The binder covers a patch of loops and short helices on hydroxyacylglutathione hydrolase from Anaeromyxobacter dehalogenans, where glycines and alanines lie among charged and aromatic side chains. It is a 65-residue minibinder that meets this surface with two helices.

Target sequence: MIFDRRRYGKDNYTYLLAAGGDAALVDPGDPDAALALAAAHGVRPRWILHTHGHADHTGGTAAVARALGAQVLGHGGDAARYRPDVDLAGRAEVALGALALRVHPVPGHTPGSVLLEWEGRLLTGDTLFWAGCGNCRHGGDPARLAESFLGPIARLDGGLEVHPGHDYAAPNLAFALALEPDGAAARARLAEVEAAHAAGLEPAPSTLAGERAVNPFLRLDAPGVAAAVARAEPSAAAAGPARRFVALRALRDRA

Starting binder: MTEEEYFKEQEEEIKEMEQEAEALKNGNGKGSKQTYKQYLKWLQNVKKNTKEIREEYEEEKRRKA

The predicted pose of the binder on its target:
């Protein structure tokens, strides 16, 4: 069983899943990085999976599909962005040979955003980051993102590893510590992330339980987070968790 | 999202990527570990993919007319 990643662009990740002679690439935004990742493991992926349809995650898909003869799978809410062969909408599970994945629709960053769950791991695209969440500037909807966080994401098992579409850990943790300066878990995680970057390595993934300890978008009721929302948008503070999420997202956009 | 709204959003996203490329060219690329040459190659792949998707959409639209 192989799970691996490769950084490309500024801070993007593409992923490789392999088991039993079957392999898939996830979000091959740079075709050179994706093909090199597969070659490093001596596998020929027959599938490409997308967490969502933004260009920095799909920019290599046509080239990789042609090179490998691979089928493209993604949620049809983003179909205009990259033309998947197989629509994941309405599919809670997908079997790709020996690869068995669960699909969690989480609209907000894009209409077709999903989490892909495989062997105790979540591939979270740009919905859930280490210590953060995606913005909605390019075809997104903050109210739908709030619903995805407060519903399906809130119900997921805390033991699942979080594998995001970008490494935004350092600036996200800085924002988290601005809201909760006494946050020991966030401070320890930031030190870990900074040490990895200084060593030329990629940060270790957090678990979802770990994210619930540091990520302000999973901590709306924590006193520092609630106070920051109340200062920034007093009407949202009185309105309930979905409105507080949206206000927090707006606060992060201004930070 | 309509296809036209998608293409508009895509142009904005590519414009942001071009701004990062310019920052990297001038030694101001925040957090990037890629050289300017590698980043440009990646950006051209993104642009090519976007153009191909738009051409396929326009061809399909002509067939429906």
């Amino acid at each position: 069983m192989i799970f691996d990643r490769r950084r490309y662009g500024k801070d993007n990740y593409t992923y490789l899943l392999a088991a039993g002679g079957d392999a898939a690439l996830v979000d091959p935004g740079d075709p050179d990085a994706a093909l090199a990742l597969a070659a490093a493991h001596g596998v020929r992926p027959r599938w490409i999976l997308h967490t969502h349809g933004h260009a920095d995650h799909t920019g290599g898909t046509a080239a990789v599909a042609r090179a490998l003869g691979a089928q493209v799978l993604g949620h049809g809410g983003d179909a205009a962005r990259y033309r998947p062969d197989v629509d994941l909408a309405g599919r809670a599970e997908v079997a790709l040979g020996a690869l068995a994945l669960r699909v969690h629709p989480v609209p907000g960053h894009t209409p077709g955003s999903v989490l892909l769950e495989w062997e105790g791991r979540l591939l979270t695209g740009d919905t859930l980051f280490w210590a953060g969440c995606g913005n909605c500037r390019h075809g997104g909807d903050p109210a739908r993102l709030a619903e995805s966080f407060l519903g399906p994401i809130a119900r997921l098992d805390g033991g699942l590893e979080v594998h995001p579409g970008h490494d935004y850990a350092a600036p996200n943790l800085a924002f988290a510590l601005a809201l909760e300066p006494d946050g020991a878990a966030a401070r320890a995680r930031l030190a870990e992330v900074e040490a990895a970057h200084a060593a030329g390595l990629e940060p270790a993934p957090s678990t979802l339980a770990g994210e619930r300890a540091v990520n302000p978008f999973l901590r709306l009721d924590a006193p520092g987070v609630a106070a920051a929302v109340a200062r920034a948008e007093p009407s949202a503070a009185a309105a309930g968790p979905a409105r507080r999420f949206v206000a927090l997202r707006a606060l992060r956009d201004r930070a | 999202m309509t296809e036209e709204e998608y293409f508009k959003e895509q142009e904005e996203e590519i414009k942001e990527m071009e701004q990062e490329a310019e920052a990297l060219k001038n030694g101001n690329g925040k957090g990037s570990k890629q050289t300017y040459k590698q980043y440009l190659k990646w950006l051209q792949n993104v642009k090519k993919n976007t153009k191909e998707i738009r051409e396929e959409y326009e061809e399909e639209k002509r067939r429906k007319a």

All structures and outcomes here are model predictions, so experiments might show something different. Each round changes the binder and is compared with the template, the best design so far.

## Round 1

What do E9K and I53S do together?

Result: The variant is a far poorer predicted binder, with no reliable pose, so the template stays. In the template, Glu9 lies against the target's His138 and hydrogen-bonds to its Gly139 backbone, while Ile53 rests on its Tyr82. Reversing a charge or shedding nonpolar surface could each be responsible.

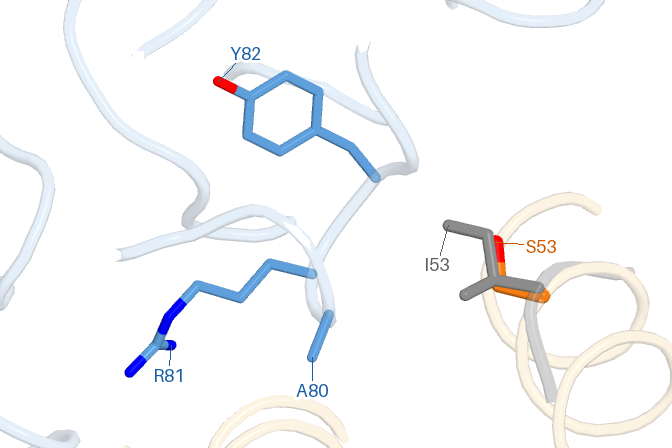
I53S, overlaid on the template's pose near Ala80, Arg81 and Tyr82, with the old side chain gray, the new one orange and target residues blue. Only one of the repeated predictions is pictured each time, with dashes for its possible hydrogen bonds; the text goes by what most predictions agree on, which may be fewer bonds.

## Round 2

How does the binder respond to E13S and E60K?

Result: The pair is expected to reduce affinity and is dropped. Glu13 meets the target's His54 and hydrogen-bonds to its Ala55 backbone, whereas the shorter serine only grazes His138. Lys60 gives up a salt bridge to the target's Arg83, and some contacts with its Gly9 and Lys10 also disappear. Either change may contribute.

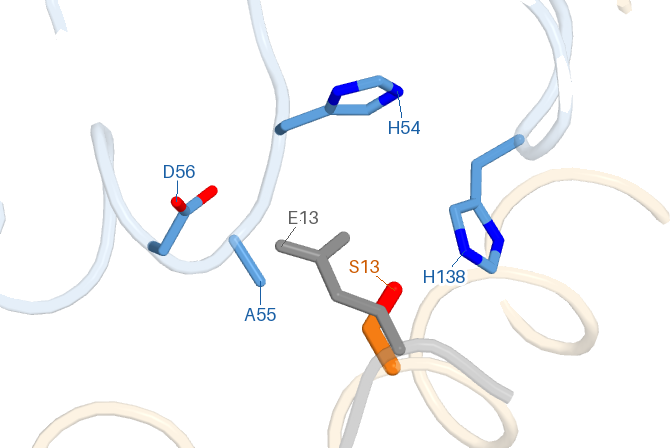
E13S beside the target's His54, Ala55, Asp56 and His138.

## Round 3

What follows from E9L, in the first helix?

Result: This is a better predicted binder and becomes the template. Leucine keeps the contact with the target's His138 but gives up the hydrogen bond to Gly139. An uncharged side chain may suit this spot because it can cover the histidine without the cost of stripping water from a carboxylate.

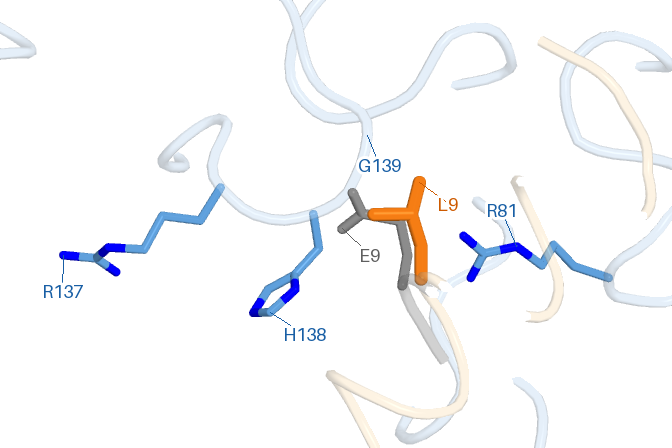
E9L near the target's Arg81, Arg137, His138 and Gly139.

## Round 4

What happens with L9V, E20L, K41L and N45Y?

Result: The set is computed to be highly unfavorable, yields no dependable pose and is discarded. It removes the acid that pairs with the target's Lys10 and the base that pairs with its Asp32 in the starting design. It also shortens the side chain on the target's His138 and enlarges the one on Pro31. No single cause can be picked out.

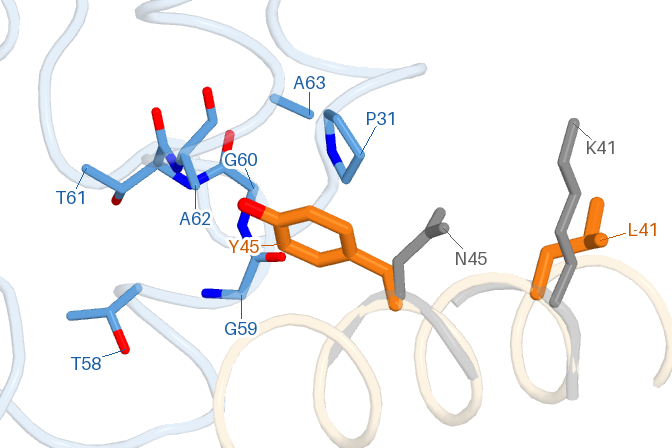
N45Y and K41L, overlaid on the template's pose near the target's Pro31 and Thr58 through Ala63.

## Round 5

Does I53L, in the second helix, make a difference?

Result: The variant is expected to be a weaker binder, so Ile53 stays. Isoleucine lies against the target's Arg81 and Arg83, and leucine against Tyr82 and Arg83. These similar contacts do not explain the loss, though the position of the side chain's branch may matter.

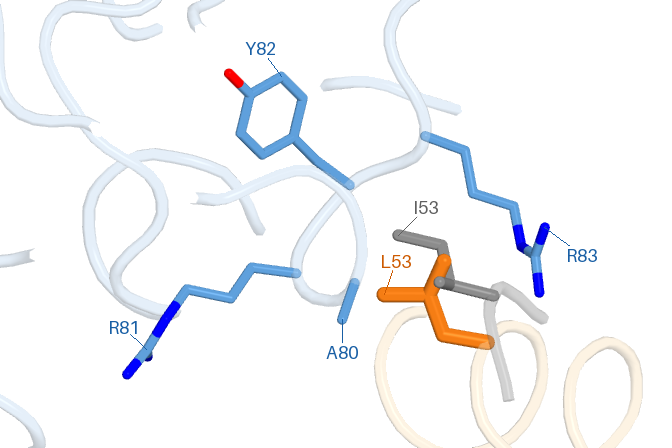
I53L beside the target's Ala80, Arg81, Tyr82 and Arg83.

## Round 6

What is the effect of E12G?

Result: Predicted binding is about the same, and the template is retained. Glutamate and glycine both just brush the target's His138, suggesting that this side chain contributes little.

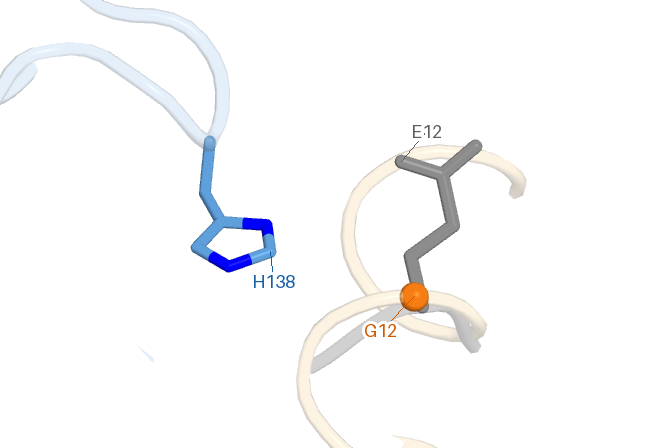
E12G near the target's His138.

## Round 7

How do E20Y, Q34F, V46I and E52I fare?

Result: Together they make a poorer predicted binder and are set aside. Phe34 extends a contact with the target's Gly9 to Tyr8 and Asp30, and Ile46 meets Ala55 and Gly59 just as valine does. Tyr20 still touches the target's Lys10 but cannot form a salt bridge, and Ile52 loses the bridge to Arg66. The added packing may not make up for the lost charge pairs.

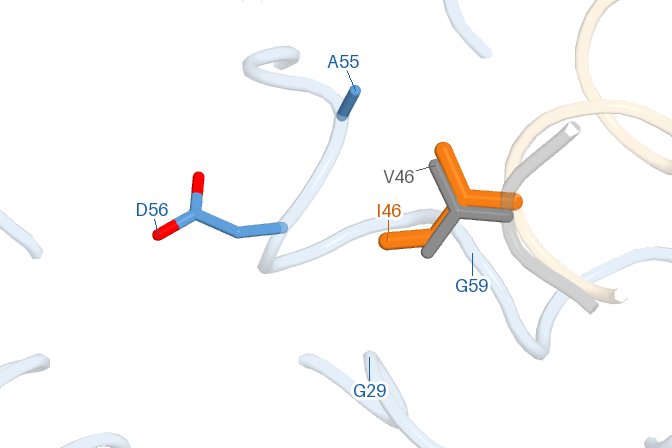
V46I near the target's Gly29, Ala55, Asp56 and Gly59.

## Round 8

What comes of combining E13R and N49L?

Result: A far weaker binder is expected, with no trustworthy pose, and neither change is kept. In the template, Glu13 forms a salt bridge with the target's Arg81, which an arginine would probably repel. Asn49 hydrogen-bonds to the target's backbone at Thr58 and Ala62, something a leucine side chain cannot do. Either could disrupt the interface.

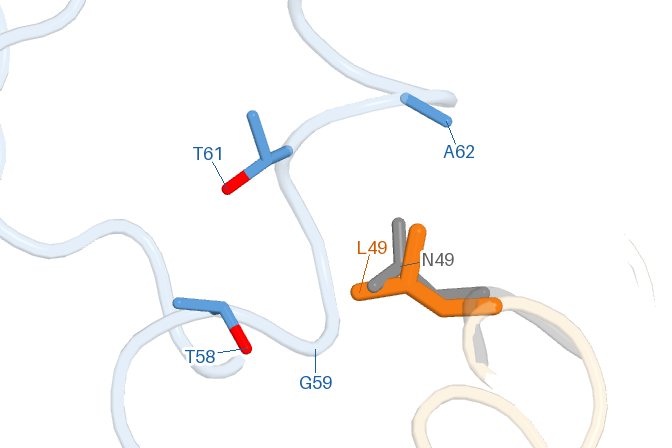
N49L, overlaid on the template's pose near the target's Thr58, Gly59, Thr61 and Ala62.

## Round 9

Where do Y6A and N45H lead?

Result: They are expected to enhance affinity, and both enter the template. Ala6 keeps tyrosine's packing on the target's Ala80 and Arg81 but loses its hydrogen bonds and its contact with Pro111. His45 stays on the target's Pro31 and adds a hydrogen bond to Asp32. The binder's Leu9 and Gln10 also gain contacts with Arg81. The new bonding or a closer fit of the first helix could account for the gain.

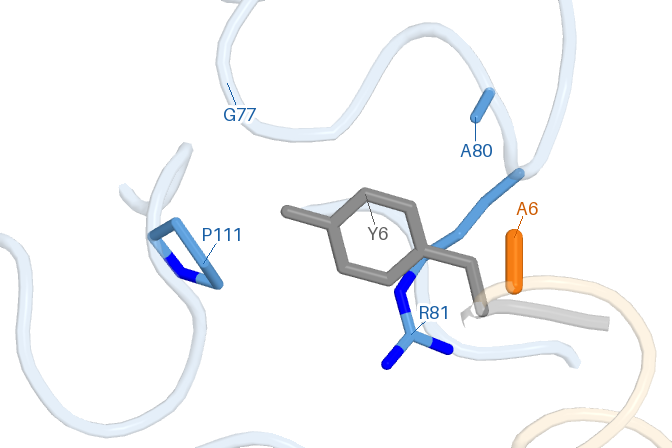
Y6A near the target's Gly77, Ala80, Arg81 and Pro111.

## Round 10

What do E3D, E13Q, E20Q and V46E produce?

Result: The variant is a much poorer predicted binder with no settled pose, so the template stands. Glu3 hardly reaches the target's Ala80, but the glutamines remove the charges that pair with its Arg81 and Lys10. Glu46 puts a charge where valine covers the target's Ala55 and Gly59. The blame cannot be divided among them.

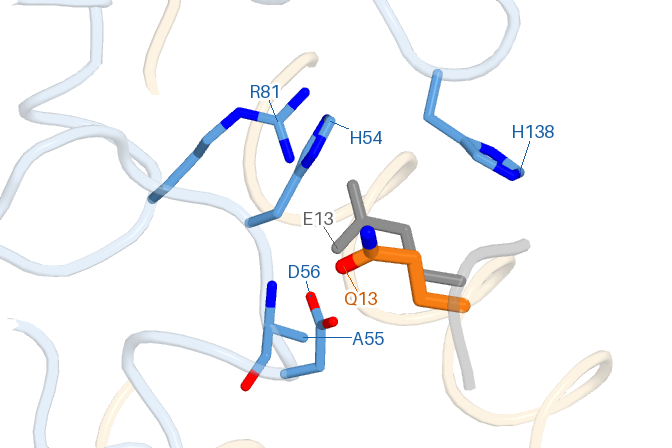
E13Q, overlaid on the template's pose near the target's His54, Ala55, Asp56, Arg81 and His138.

## Round 11

How do L9N and E56R affect the design?

Result: Expected affinity is essentially unchanged, and the pair is not adopted. Asn9 stays on the target's His138, leaves Gly139 and trades packing on Arg81 for a hydrogen bond. Arg56 loses the salt bridge to the target's Arg83 and sits near the like-charged Arg66. Both may be tolerated, or their effects may cancel.

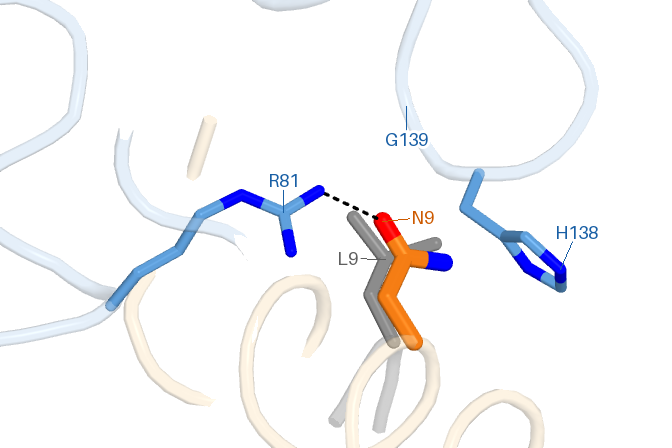
L9N beside the target's Arg81, His138 and Gly139.

## Round 12

What happens when E16D, Q38R, W42F and K61R come together?

Result: The combination is computed to be favorable and becomes the template. Asp16 keeps the hydrogen bond to the target's His138 with less packing. Phe42 covers the target's Tyr8, Gly9, Asp30 and Asp56 as tryptophan does, and packs on Gly29 instead of hydrogen-bonding to it. Positions 38 and 61 make no lasting target contact before or after. The smaller ring may fit this glycine-lined patch better, but its effect is not isolated.

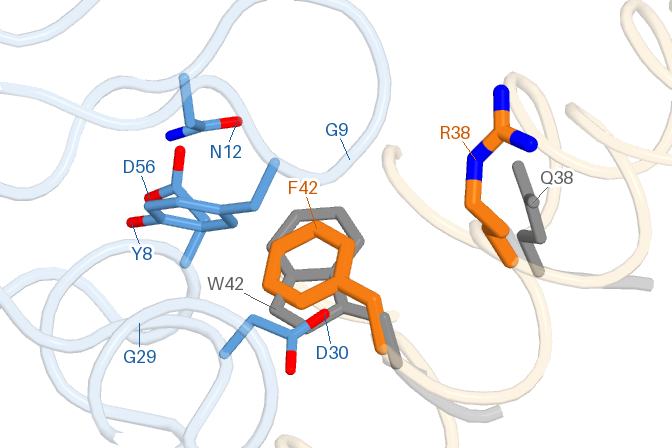
W42F and Q38R near the target's Tyr8, Gly9, Asn12, Gly29, Asp30 and Asp56.

## Round 13

What does Q10M do?

Result: The change is computed to be roughly neutral, and Gln10 remains. Methionine replaces a hydrogen bond to the target's Arg81 backbone with packing on Ala55 and Arg81, apparently an even trade.

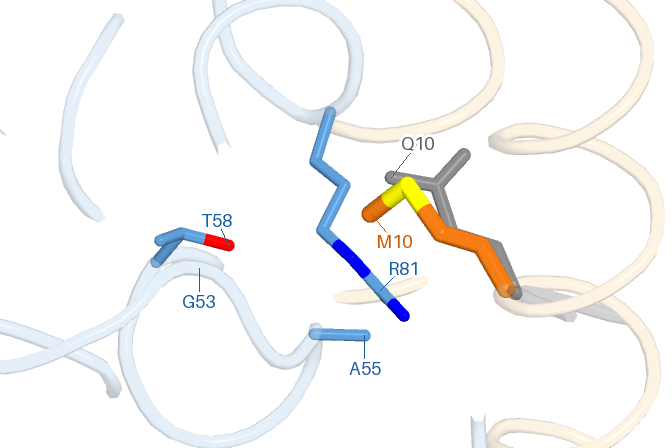
Q10M near the target's Gly53, Ala55, Thr58 and Arg81.

## Round 14

How does the design fare with M17D, E20Y, Y39S and T50I?

Result: Reduced affinity is expected, so the template holds. Met17 rests on the target's Asp56, whereas Asp17 brings a like charge close to it while hydrogen-bonding to the Lys10 backbone. Tyr20 touches the target's Gly9 and Lys10 without the salt bridge, and Ser39 loses tyrosine's contact with both. Ile50 packs more fully on the target's Ala55, evidently without offsetting the other changes.

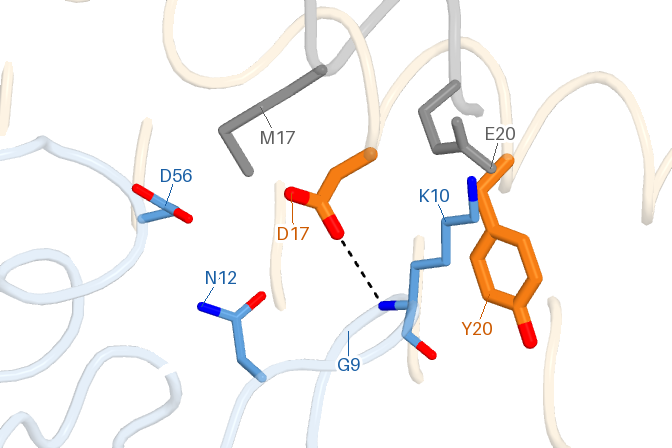
M17D and E20Y near the target's Gly9, Lys10, Asn12 and Asp56.

## Round 15

Does A21L alter anything?

Result: Predicted affinity stays about level, and the change is not kept. Neither alanine nor leucine holds a contact with the target here, so the extra bulk probably has little to act on.

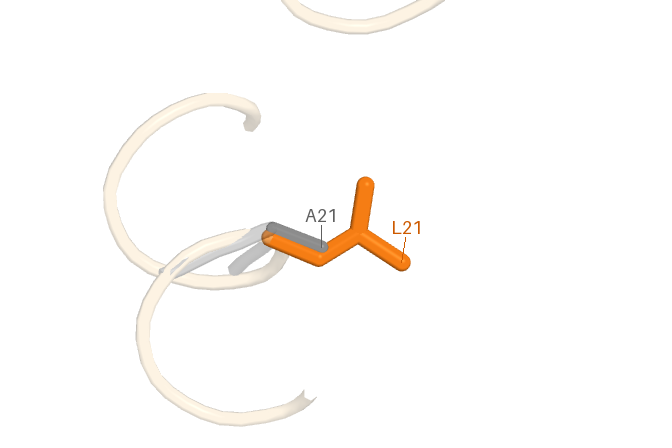
A21L, with no target residue close enough to be drawn.

## Round 16

What follows from E60D?

Result: The variant is a comparable predicted binder, leaving the template in place. The shorter aspartate still forms the salt bridge to the target's Arg83, suggesting that either acid serves.

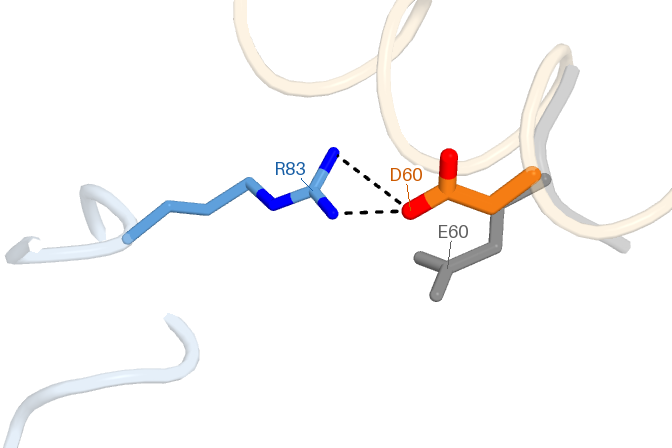
E60D beside the target's Arg83.

## Round 17

What is the outcome of E52Q?

Result: Little difference in affinity is expected, and Glu52 stays. Glutamine gives up the salt bridge to the target's Arg66 and only skims that residue and Ala62. This charge pair seems to add little.

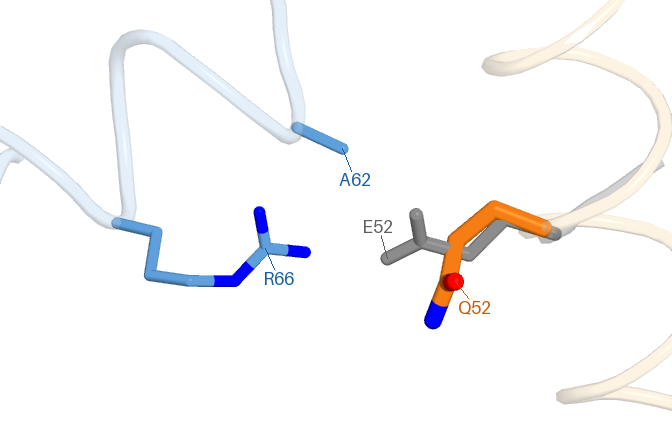
E52Q near the target's Ala62 and Arg66.

## The resulting design

The best design is the template from round 12, carrying Y6A, E9L, E16D, Q38R, W42F, N45H and K61R. It is a far better predicted binder than the start, with a confidently modelled interface.

Final binder: MTEEEAFKLQEEEIKDMEQEAEALKNGNGKGSKQTYKRYLKFLQHVKKNTKEIREEYEEERRRKA

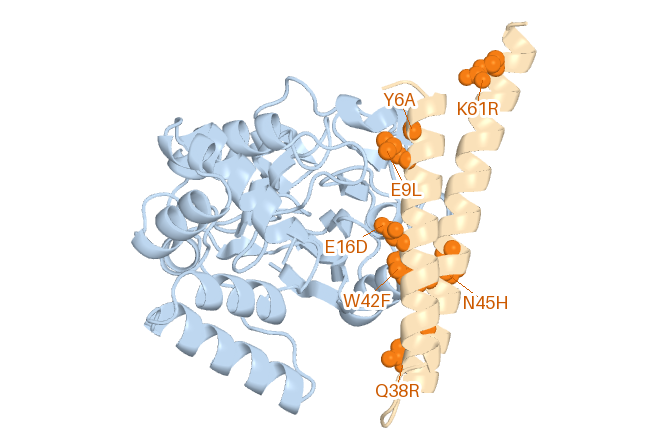
The final complex, with the target pale blue, the binder pale orange and side chains that differ from the start shown as orange spheres.

## What does this target want from a binder?

In the binder's first helix, the predictions favor an uncharged residue such as Leu9 against the target's His138, with Asp16 hydrogen-bonding to the same histidine. They also favor keeping Glu13 and Glu20 opposite the target's Arg81 and Lys10. Every variant replacing either acid fares worse, though always alongside other changes. Ala6 suffices against the target's Ala80, and Met17 covers its Asp56.

In the second helix, the favored design sets aromatic Tyr39 and Phe42 around the target's Gly9, His45 by Pro31 and Asp32, and nonpolar Val46 on Ala55. The binder's Asn49 supplies hydrogen bonds to the target's backbone. Beside the target's Arg83, isoleucine is preferred over leucine at binder position 53, and either acid works at 60. Binder positions 10, 12, 21 and 52 tolerate the substitutions tried.

The predictions argue against stripping several salt bridges at once. Less certainly, since these changes come in groups, they discourage positive charge at binder positions 9 and 13, acids at 17 and 46, and serine at 39 or 53.